# Editing a minibinder against an SCP domain protein

The site on this SCP domain-containing protein from Chitinophagaceae posed a problem of mixed chemistry. Its helices presented leucines, alanines and a methionine among aspartates and arginines. A binder had to cover the greasy side chains while leaving the charged ones in contact with water or a suitable partner.

Target sequence: MVIVMLPACRKENHIERTVKSEMLAAVNALRQSGCACGSTQMPAVKPLRWNDTLALAALAHARDMNANNYFSHISPGGTSPIQRAIMLGYSGKYVTENIAKGYTSIKPLMQAWLQSEEHCKAMMDSAQTAIGAANVNSYWVQEFGH

Starting binder, 66 residues: QPEAYFSRRERELFEEFIRRYYPNAEFVVTLDPNGDAVLWVYENGNPILKIDRRGFKRFLRLYLKR

Predicted starting complex, target first:
Amino acid sequence: MVIVMLPACRKENHIERTVKSEMLAAVNALRQSGCACGSTQMPAVKPLRWNDTLALAALAHARDMNANNYFSHISPGGTSPIQRAIMLGYSGKYVTENIAKGYTSIKPLMQAWLQSEEHCKAMMDSAQTAIGAANVNSYWVQEFGH
Amino acid sequence: QPEAYFSRRERELFEEFIRRYYPNAEFVVTLDPNGDAVLWVYENGNPILKIDRRGFKRFLRLYLKR
């Protein structure tokens, strides 16, 4: 009998701690368990996958809001969330967006979005398959797509 | 040849923007069969974005040249 030497265990004992890893994990934790969005009980839904084009669209919007001192889904240049994504090469047809201002970390931000019925429903939408997110200073953007 | 399709100044603005999120991003220009240029963005060998000249010019005008 030949003894086969097994490969050493890989050190994958934590998720990369960045906006990407923390935001994706936080949203997918809600999606895995289900949650109440206002008076609506949202069932568990499939996890989202990270999409780099949506993340860069989120960064562009967060940067623009910060630089030009506005807070809106529609930029002063007239672009919507889906138009920003398409400009950067996004292949999907649908994008929805959550924005927030005044947060410096993900945990209190996620609590605030969870407690807002419309934002909560955006995170729990069963039709969405992808997420990208970013922040610039205290401006935060989530882009959900399919 | 890349500057014939994506000027050096415009690429520098775009690369600075991308590197805010992806500091190690690498950029490659390819031509499709019609000769139309596409800019590919890679992060640690993984493709993360591709953009054609139309999207690139519009994005620069609306978000990077203001």

All structures and outcomes here were computed, and no affinity measurement supports them. Each round applied a few edits to the baseline, meaning the best design up to that point, and compared the result with it. Residues belong to the binder unless identified as the target's.

## Round 1: Arg58Tyr and Leu64Val

With Arg58Tyr and Leu64Val, the modelled interface deteriorated sharply. In the second helix, Arg58 had rested against target Met87, while Leu64 only grazed target Arg63. The variant could not be placed reliably, so it offered no new contacts to interpret. A rigid ring may have fitted less well than arginine's flexible chain, or valine may have weakened the helix.

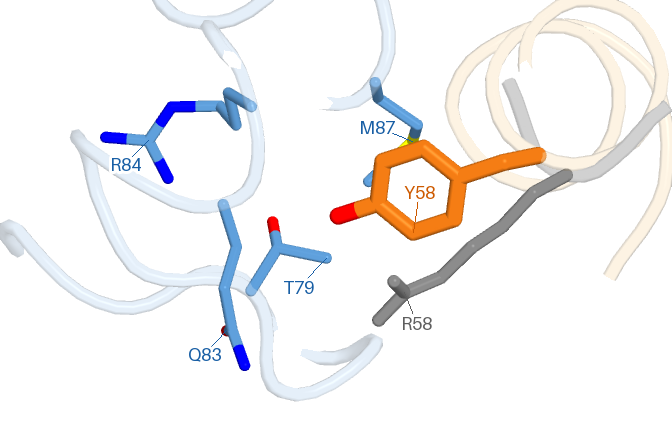
Arg58Tyr overlaid on the baseline pose near target Thr79, Gln83, Arg84 and Met87, with the old side chain gray, the new one orange and target residues blue. The close-ups each come from a single predicted structure, whose polar contacts are dashed; the description keeps to bonds found in a majority of the models.

## Round 2: Arg20Gln and Leu49Met

The calculation strongly disfavored Arg20Gln with Leu49Met. Arg20, in the first helix, had sat near another positive charge, target Arg63. Leu49, in the third strand, had touched target Leu56 and Leu88. Glutamine removed a likely repulsion and methionine remained hydrophobic, yet no dependable pose emerged. The starting contacts did not explain why.

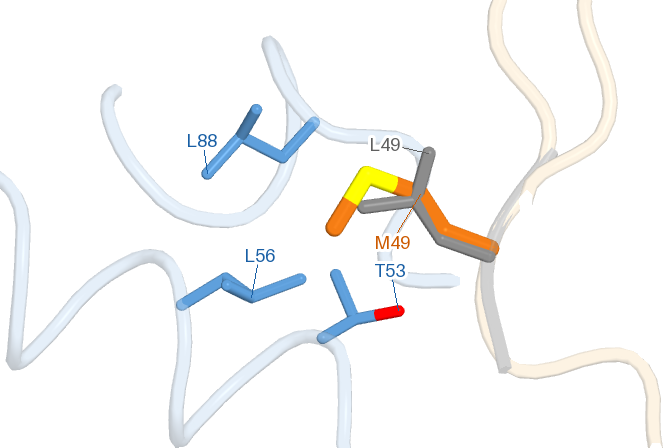
Leu49Met overlaid on the baseline pose beside target Thr53, Leu56 and Leu88.

## Round 3: Ile51Val and Arg58Tyr

Pairing Ile51Val with Arg58Tyr made the modelled interface much worse, leaving the binder's position uncertain. Ile51, in the third strand, had contacted target Leu88, and valine offered less hydrophobic reach. Tyr58 had now appeared in two disfavored variants, which cast suspicion on replacing the arginine beside target Met87, although neither round isolated that edit.

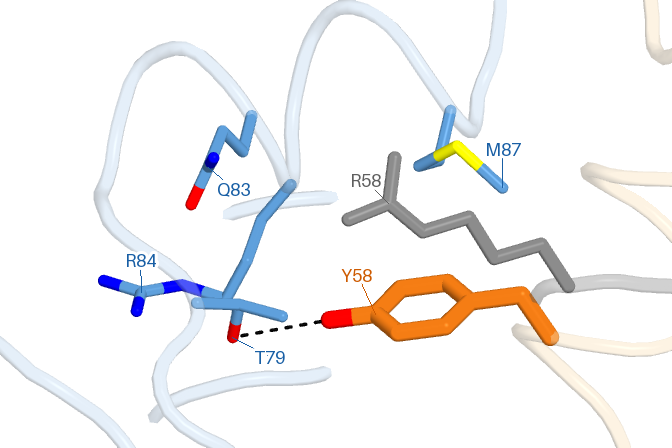
Arg58Tyr with target Thr79, Gln83, Arg84 and Met87.

## Round 4: Phe17Tyr and Phe59Glu

Phe17Tyr and Phe59Glu were heavily disfavored. Phe17 had covered target Leu56, Leu59 and Ala60 from the first helix, while Phe59 covered target Ala60, Met87 and Leu88 from the second. The variant found no reliable pose. Burying a hydroxyl or, especially, a carboxylate costs favorable interactions with water, and this greasy patch probably offered little in return.

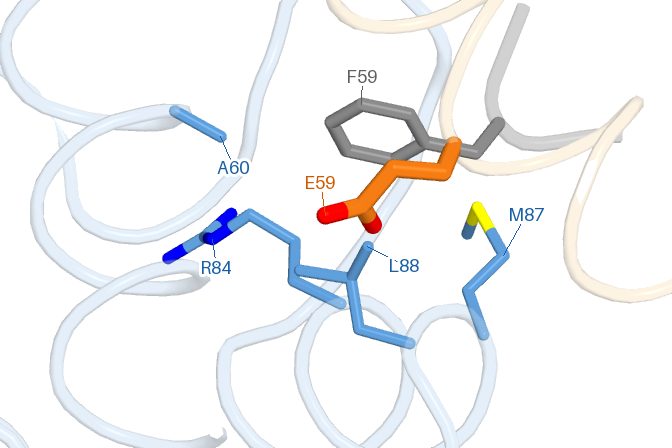
Phe59Glu overlaid on the baseline pose among target Ala60, Arg84, Met87 and Leu88.

## Round 5: Glu15Arg, Ile18Val and Asn24Asp

A large deterioration followed Glu15Arg, Ile18Val and Asn24Asp, and the predicted placement became unreliable. Only Ile18, in the first helix, had made a steady contact, with target Leu56. Valine shortened that side chain, but the other edits changed the charge of the helix and the following loop. The contacts could not identify a cause.

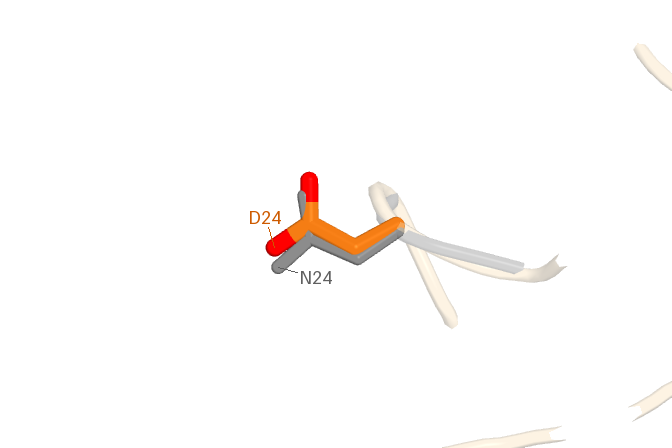
Asn24Asp overlaid on the baseline pose, with no target residue close enough to draw.

## Round 6: Arg9Glu, Arg20Glu and Gly55Asn

Arg9Glu, Arg20Glu and Gly55Asn improved the modelled interface greatly, and all three entered the baseline. Where Arg20 had faced a like charge, Glu20 formed a salt bridge with target Arg63 and lay against target Leu59. In the second helix, Asn55 made fuller contact with target Met87 than glycine had. Position 9 had no steady contact before or after, while the unedited Tyr21 gained contacts with target Ile15 and Trp50.

Turning repulsion into attraction was the most plausible explanation, although the three edits shared the credit.

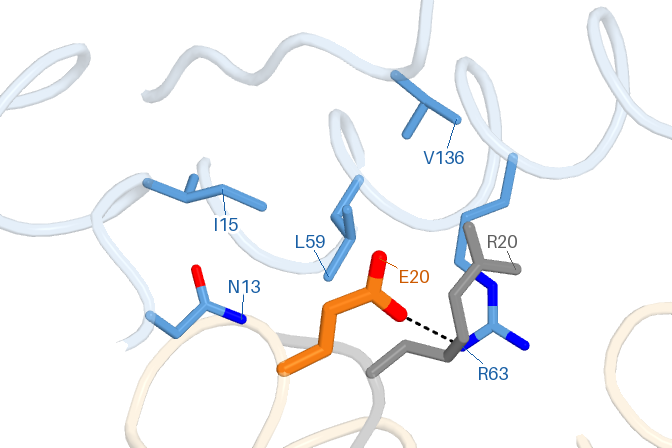
Arg20Glu with target Asn13, Ile15, Leu59, Arg63 and Val136.

## Round 7: Asn24Asp and Leu49Ala

The calculation favored Asn24Asp with Leu49Ala, and both were carried forward. Loop position 24 still made no steady contact. Leu49 had leaned on target Leu88, whereas alanine only brushed target Thr53, Leu56 and Leu88.

The gains appeared elsewhere. Phe14 reached target Leu88, Ile48 reached target Leu56, and Lys50 formed a backbone-to-backbone hydrogen bond with target Leu88, though Tyr21 lost contact with target Ile15, Trp50 and Leu56. A smaller side chain may have let the strand settle closer.

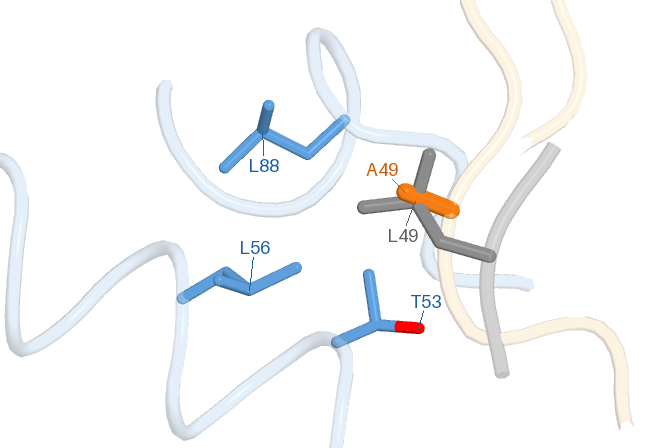
Leu49Ala beside target Thr53, Leu56 and Leu88.

## Round 8: Tyr21Arg and Tyr63Arg

Introducing Tyr21Arg and Tyr63Arg caused a severe deterioration. Tyr21, in the first helix, had contacted target Glu16, Ala55, Leu59 and Ala134 and hydrogen-bonded to the backbone of target Ala133. Tyr63, in the second helix, had contacted target Ala60, Asp64 and Arg84 and hydrogen-bonded to target Thr79.

The binder adopted a different pose, with Arg21 forming a salt bridge to target Asp64 and the binder's Arg63 just skimming target Gln83. The new ion pair apparently could not replace what the rings had supplied.

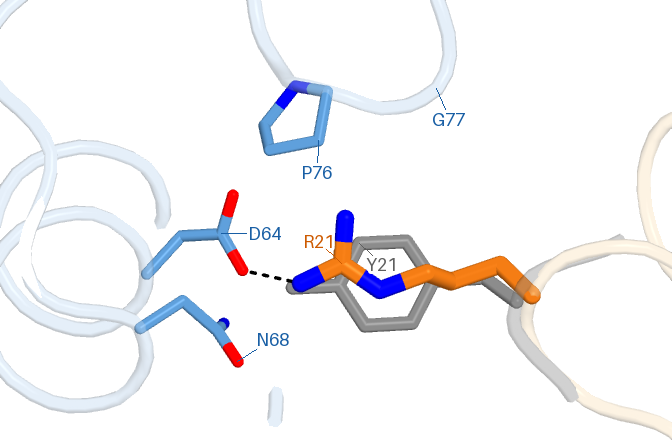
Tyr21Arg near target Asp64, Asn68, Pro76 and Gly77, with the old binder overlaid on the variant's pose.

## Round 9: Tyr21Lys and Tyr63Leu

Tyr21Lys with Tyr63Leu was also strongly disfavored, and no trustworthy pose resulted. Lysine brought a charge to a position beside target Ala55, Leu59 and Ala134. Leucine kept position 63 hydrophobic but could not hydrogen-bond to target Thr79 through its side chain. As in round 8, both tyrosines changed together, so their separate importance remained unclear.

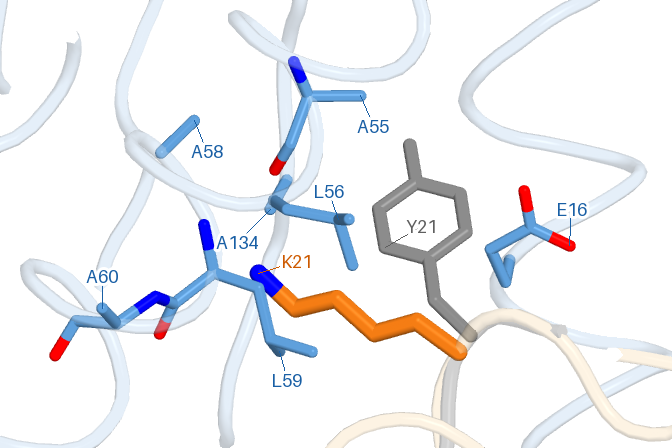
Tyr21Lys overlaid on the baseline pose near target Glu16, Ala55, Leu59 and Ala134.

## Round 10: Ala49Val and Lys65Met

Ala49Val and Lys65Met left the modelled interface essentially unchanged, and neither was kept. Valine made firmer contact with target Leu88 than alanine had, while position 65, in the terminal loop, had no steady partner in either form. Position 49 seemed to have room for a modest branch, but the added contact brought no evident benefit.

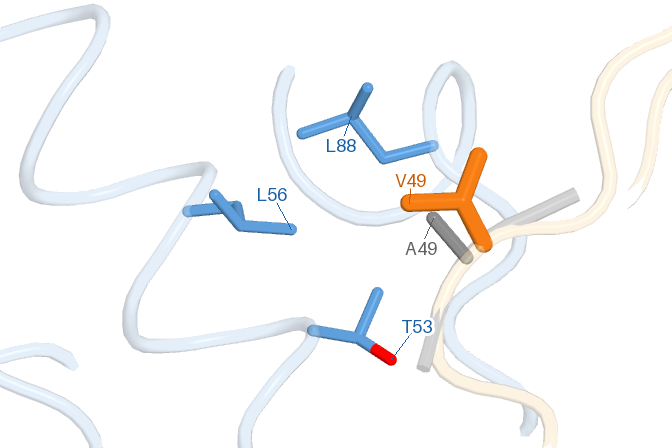
Ala49Val beside target Thr53, Leu56 and Leu88.

## Round 11: Arg53Gln and Lys57Glu

With Arg53Gln and Lys57Glu, the modelled interface improved, and both edits joined the baseline. Neither position, both in the second helix, touched the target steadily before or after, so direct contacts did not explain the gain. The edits made the binder more negative, which might have altered long-range electrostatics or eased repulsion within this arginine-rich helix.

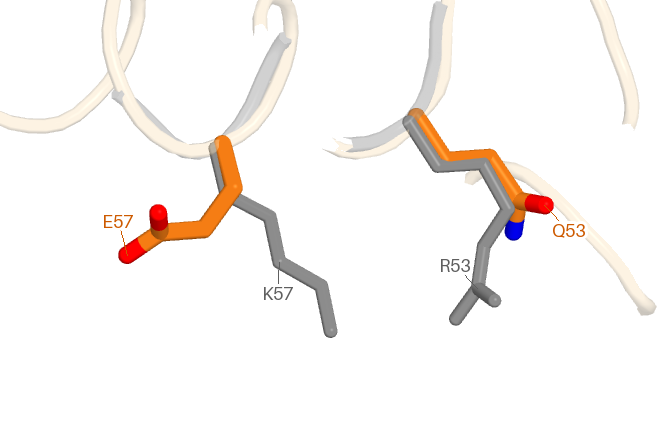
Arg53Gln and Lys57Glu, with no target residue close enough to draw.

## Round 12: Ile18Asn, Glu20Gln and Pro23Ala

The combination of Ile18Asn, Glu20Gln and Pro23Ala was disfavored by a wide margin and gave no convincing placement. Asparagine put a polar group where isoleucine had met target Leu56. Glutamine retained glutamate's shape but lacked the charge for a salt bridge with target Arg63. Pro23 had only grazed target Asn13, though it may have stiffened its loop. Any of these changes could have contributed.

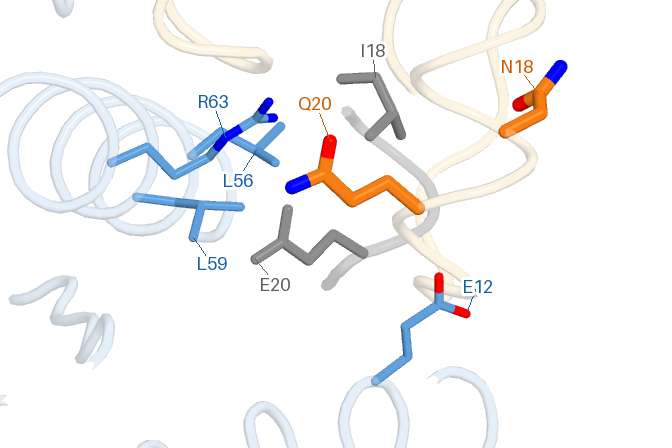
Glu20Gln and Ile18Asn overlaid on the baseline pose near target Glu12, Leu56, Leu59 and Arg63.

## Round 13: Tyr22Arg, Phe59Met and Leu64Ala

The modelled interface deteriorated markedly with Tyr22Arg, Phe59Met and Leu64Ala. The loop residue Tyr22 had hydrogen-bonded to target Asp52 and touched target Leu56, whereas arginine formed salt bridges with target Glu16 and Asp52. Met59 kept contact with target Met87 and Leu88 but lost target Ala60, and Ala64 lost leucine's faint touch on target Arg63.

The pose shifted, separating Phe14 from target Leu88 and Phe17 from target Leu56 and Leu59. It also brought Glu43 near the like charge of target Asp52. These costs apparently outweighed the new salt bridges.

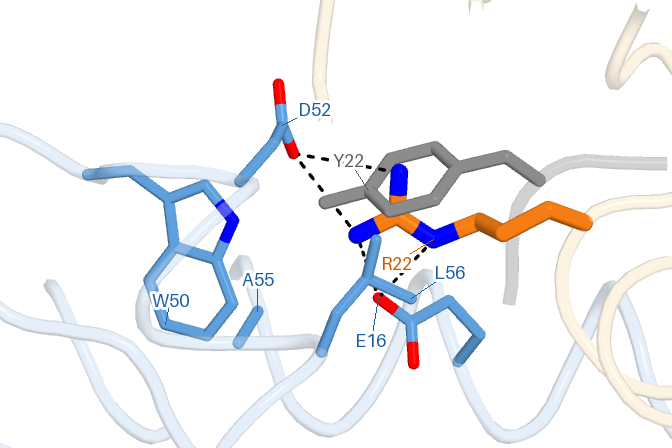
Tyr22Arg with target Glu16, Trp50, Asp52, Ala55 and Leu56.

## Round 14: Glu20Arg and Asn55Gly

Restoring two starting residues through Glu20Arg and Asn55Gly was strongly disfavored, and the pose became uncertain. The edits replaced the acidic partner of target Arg63 with a like charge and removed a side chain that had met target Met87. Because Glu9 remained, the result suggested that position 20, position 55 or both had mattered in round 6.

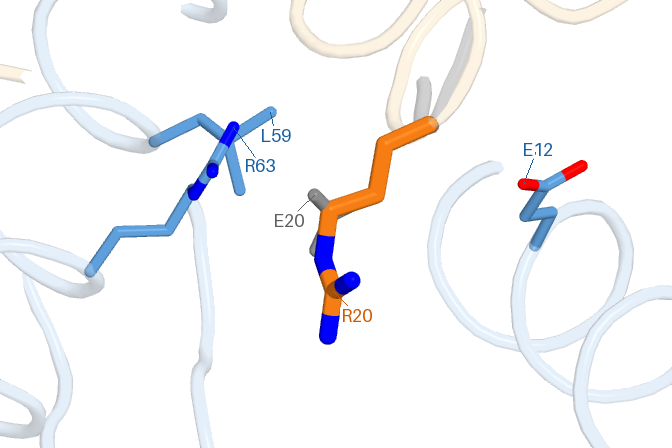
Glu20Arg overlaid on the baseline pose near target Glu12, Leu59 and Arg63.

## Round 15: Phe17Leu, Tyr21Gln and Leu62Glu

Phe17Leu, Tyr21Gln and Leu62Glu produced a much poorer modelled interface. Leu17 retained target Leu59, Ala60 and Arg63 but no longer reached target Leu56. Gln21 made only glancing contacts and lost the hydrogen bond to target Ala133. In the second helix, Leu62 had touched target Gly77, whereas Glu62 hydrogen-bonded to target Thr79, and Tyr63 lost its own bond to that residue. The binder seemed to have given up nonpolar coverage merely to exchange one polar partner for another.

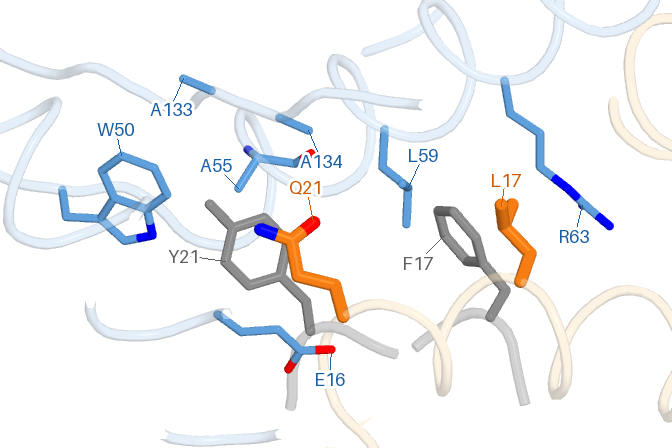
Tyr21Gln and Phe17Leu near target Trp50, Ala55, Leu59, Arg63, Ala133 and Ala134.

## Round 16: Glu20Met, Asn55Asp and Leu64Tyr

The calculation weighed heavily against Glu20Met, Asn55Asp and Leu64Tyr, finding no dependable arrangement. Methionine could not reproduce the salt bridge to target Arg63, aspartate introduced a charge where asparagine had met target Met87, and tyrosine enlarged a marginal contact position. The result was consistent with a preference for glutamate at position 20, without isolating it.

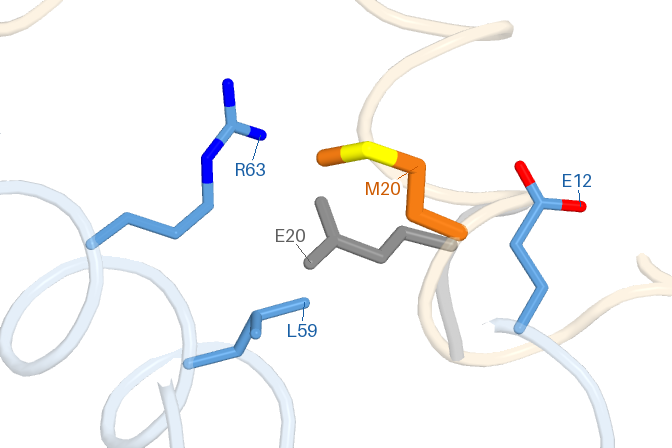
Glu20Met overlaid on the baseline pose near target Glu12, Leu59 and Arg63.

## Round 17: Ile18Leu and Ala49Leu

Ile18Leu and Ala49Leu led to a steep deterioration. Leu18 touched target Leu56 as isoleucine had, and Leu49 made fuller contact with that same residue than alanine had. Despite some gains elsewhere, Glu20 lost both target Leu59 and its salt bridge with target Arg63, and Tyr21 lost target Ala55. Crowding around target Leu56 may have displaced the first helix, in keeping with round 7.

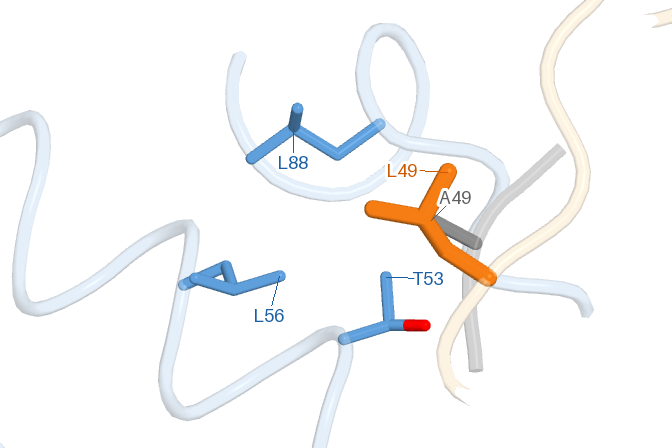
Ala49Leu beside target Thr53, Leu56 and Leu88.

## Round 18: Tyr22Phe and Asn55Ala

Tyr22Phe with Asn55Ala was sharply disfavored. Phenylalanine lacked the hydroxyl that could bond to target Asp52. In a different pose, it lay against target Leu56, Leu59, Ala60 and Arg63, the patch Phe17 had occupied. Ala55 merely brushed target Gly89, whereas asparagine had contacted target Met87. The original polar side chains may have helped select one orientation on this greasy surface.

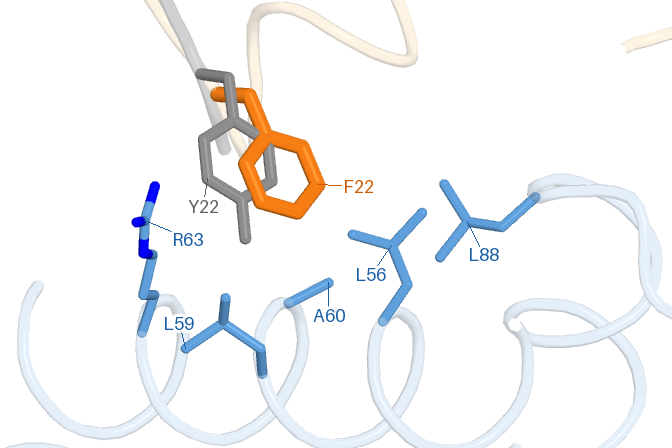
Tyr22Phe near target Leu56, Leu59, Ala60, Arg63 and Leu88, with the old binder overlaid on the variant's pose.

## Round 19: Ile18Val and Tyr21Met

After Ile18Val and Tyr21Met, the modelled interface held about level, and the baseline was retained. Val18 touched target Leu56 only lightly. Met21 lost the hydrogen bond to target Ala133 but covered target Ala55, Leu56 and Leu59. This suggested that nonpolar coverage at position 21 mattered more than that bond, and that Ile18Val alone might not have explained round 5.

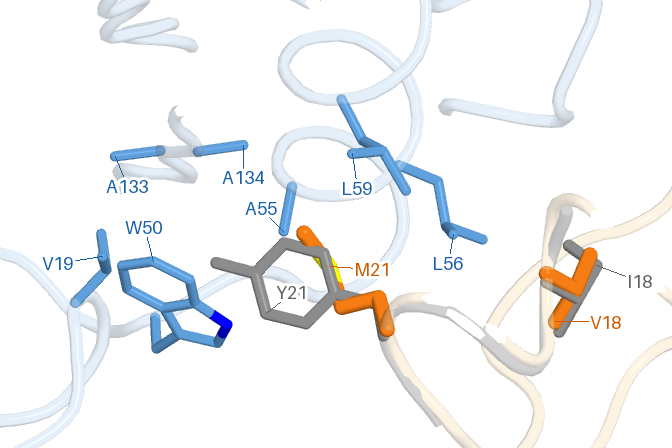
Tyr21Met and Ile18Val near target Val19, Trp50, Ala55, Leu56, Leu59 and Ala134.

## The resulting design

The best design was the baseline established in round 11. It carried Arg9Glu, Arg20Glu, Asn24Asp, Leu49Ala, Arg53Gln, Gly55Asn and Lys57Glu. Its interface was confidently predicted and strongly favored over the starting one.

Final sequence: QPEAYFSREERELFEEFIREYYPDAEFVVTLDPNGDAVLWVYENGNPIAKIDQRNFERFLRLYLKR

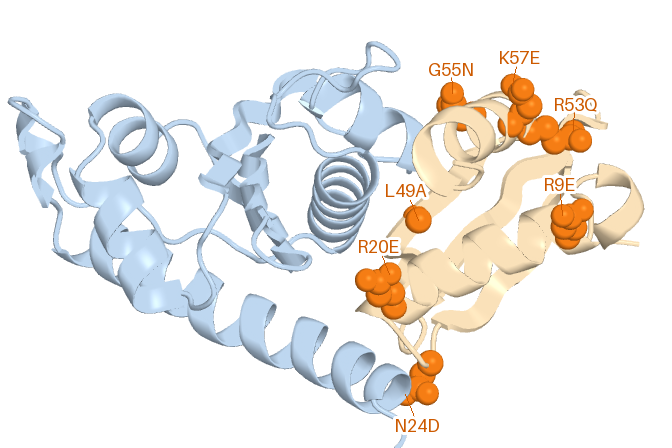
The final complex, with the target pale blue, the binder pale orange and side chains that differ from the start shown as orange spheres.

## What the target asked of a binder

The predictions favored hydrophobic coverage of target Leu56, Leu59, Ala60, Met87 and Leu88. Phe17 and Phe59 supplied the center, supported by Phe14, Ile18, Ile48 and Ile51. Position 21 suited a large, mostly nonpolar side chain, either tyrosine or apparently methionine. Position 49 suited alanine or valine, which probably left room for backbone hydrogen bonds between the binder's strand and the target.

Around that center, the favored designs paired Glu20 with target Arg63, Tyr22 with target Asp52 and Tyr63 with target Thr79, and kept Asn55 and Arg58 against target Met87. Reduced positive charge at positions 53 and 57 was also favored, for reasons the contacts did not reveal.

Because edits came in groups, these preferences remained inferences. The predictions argued against a positive charge facing target Arg63, a long side chain at position 49, charged or strongly polar replacements on the hydrophobic patch, and trading the interface's aromatic rings for new salt bridges.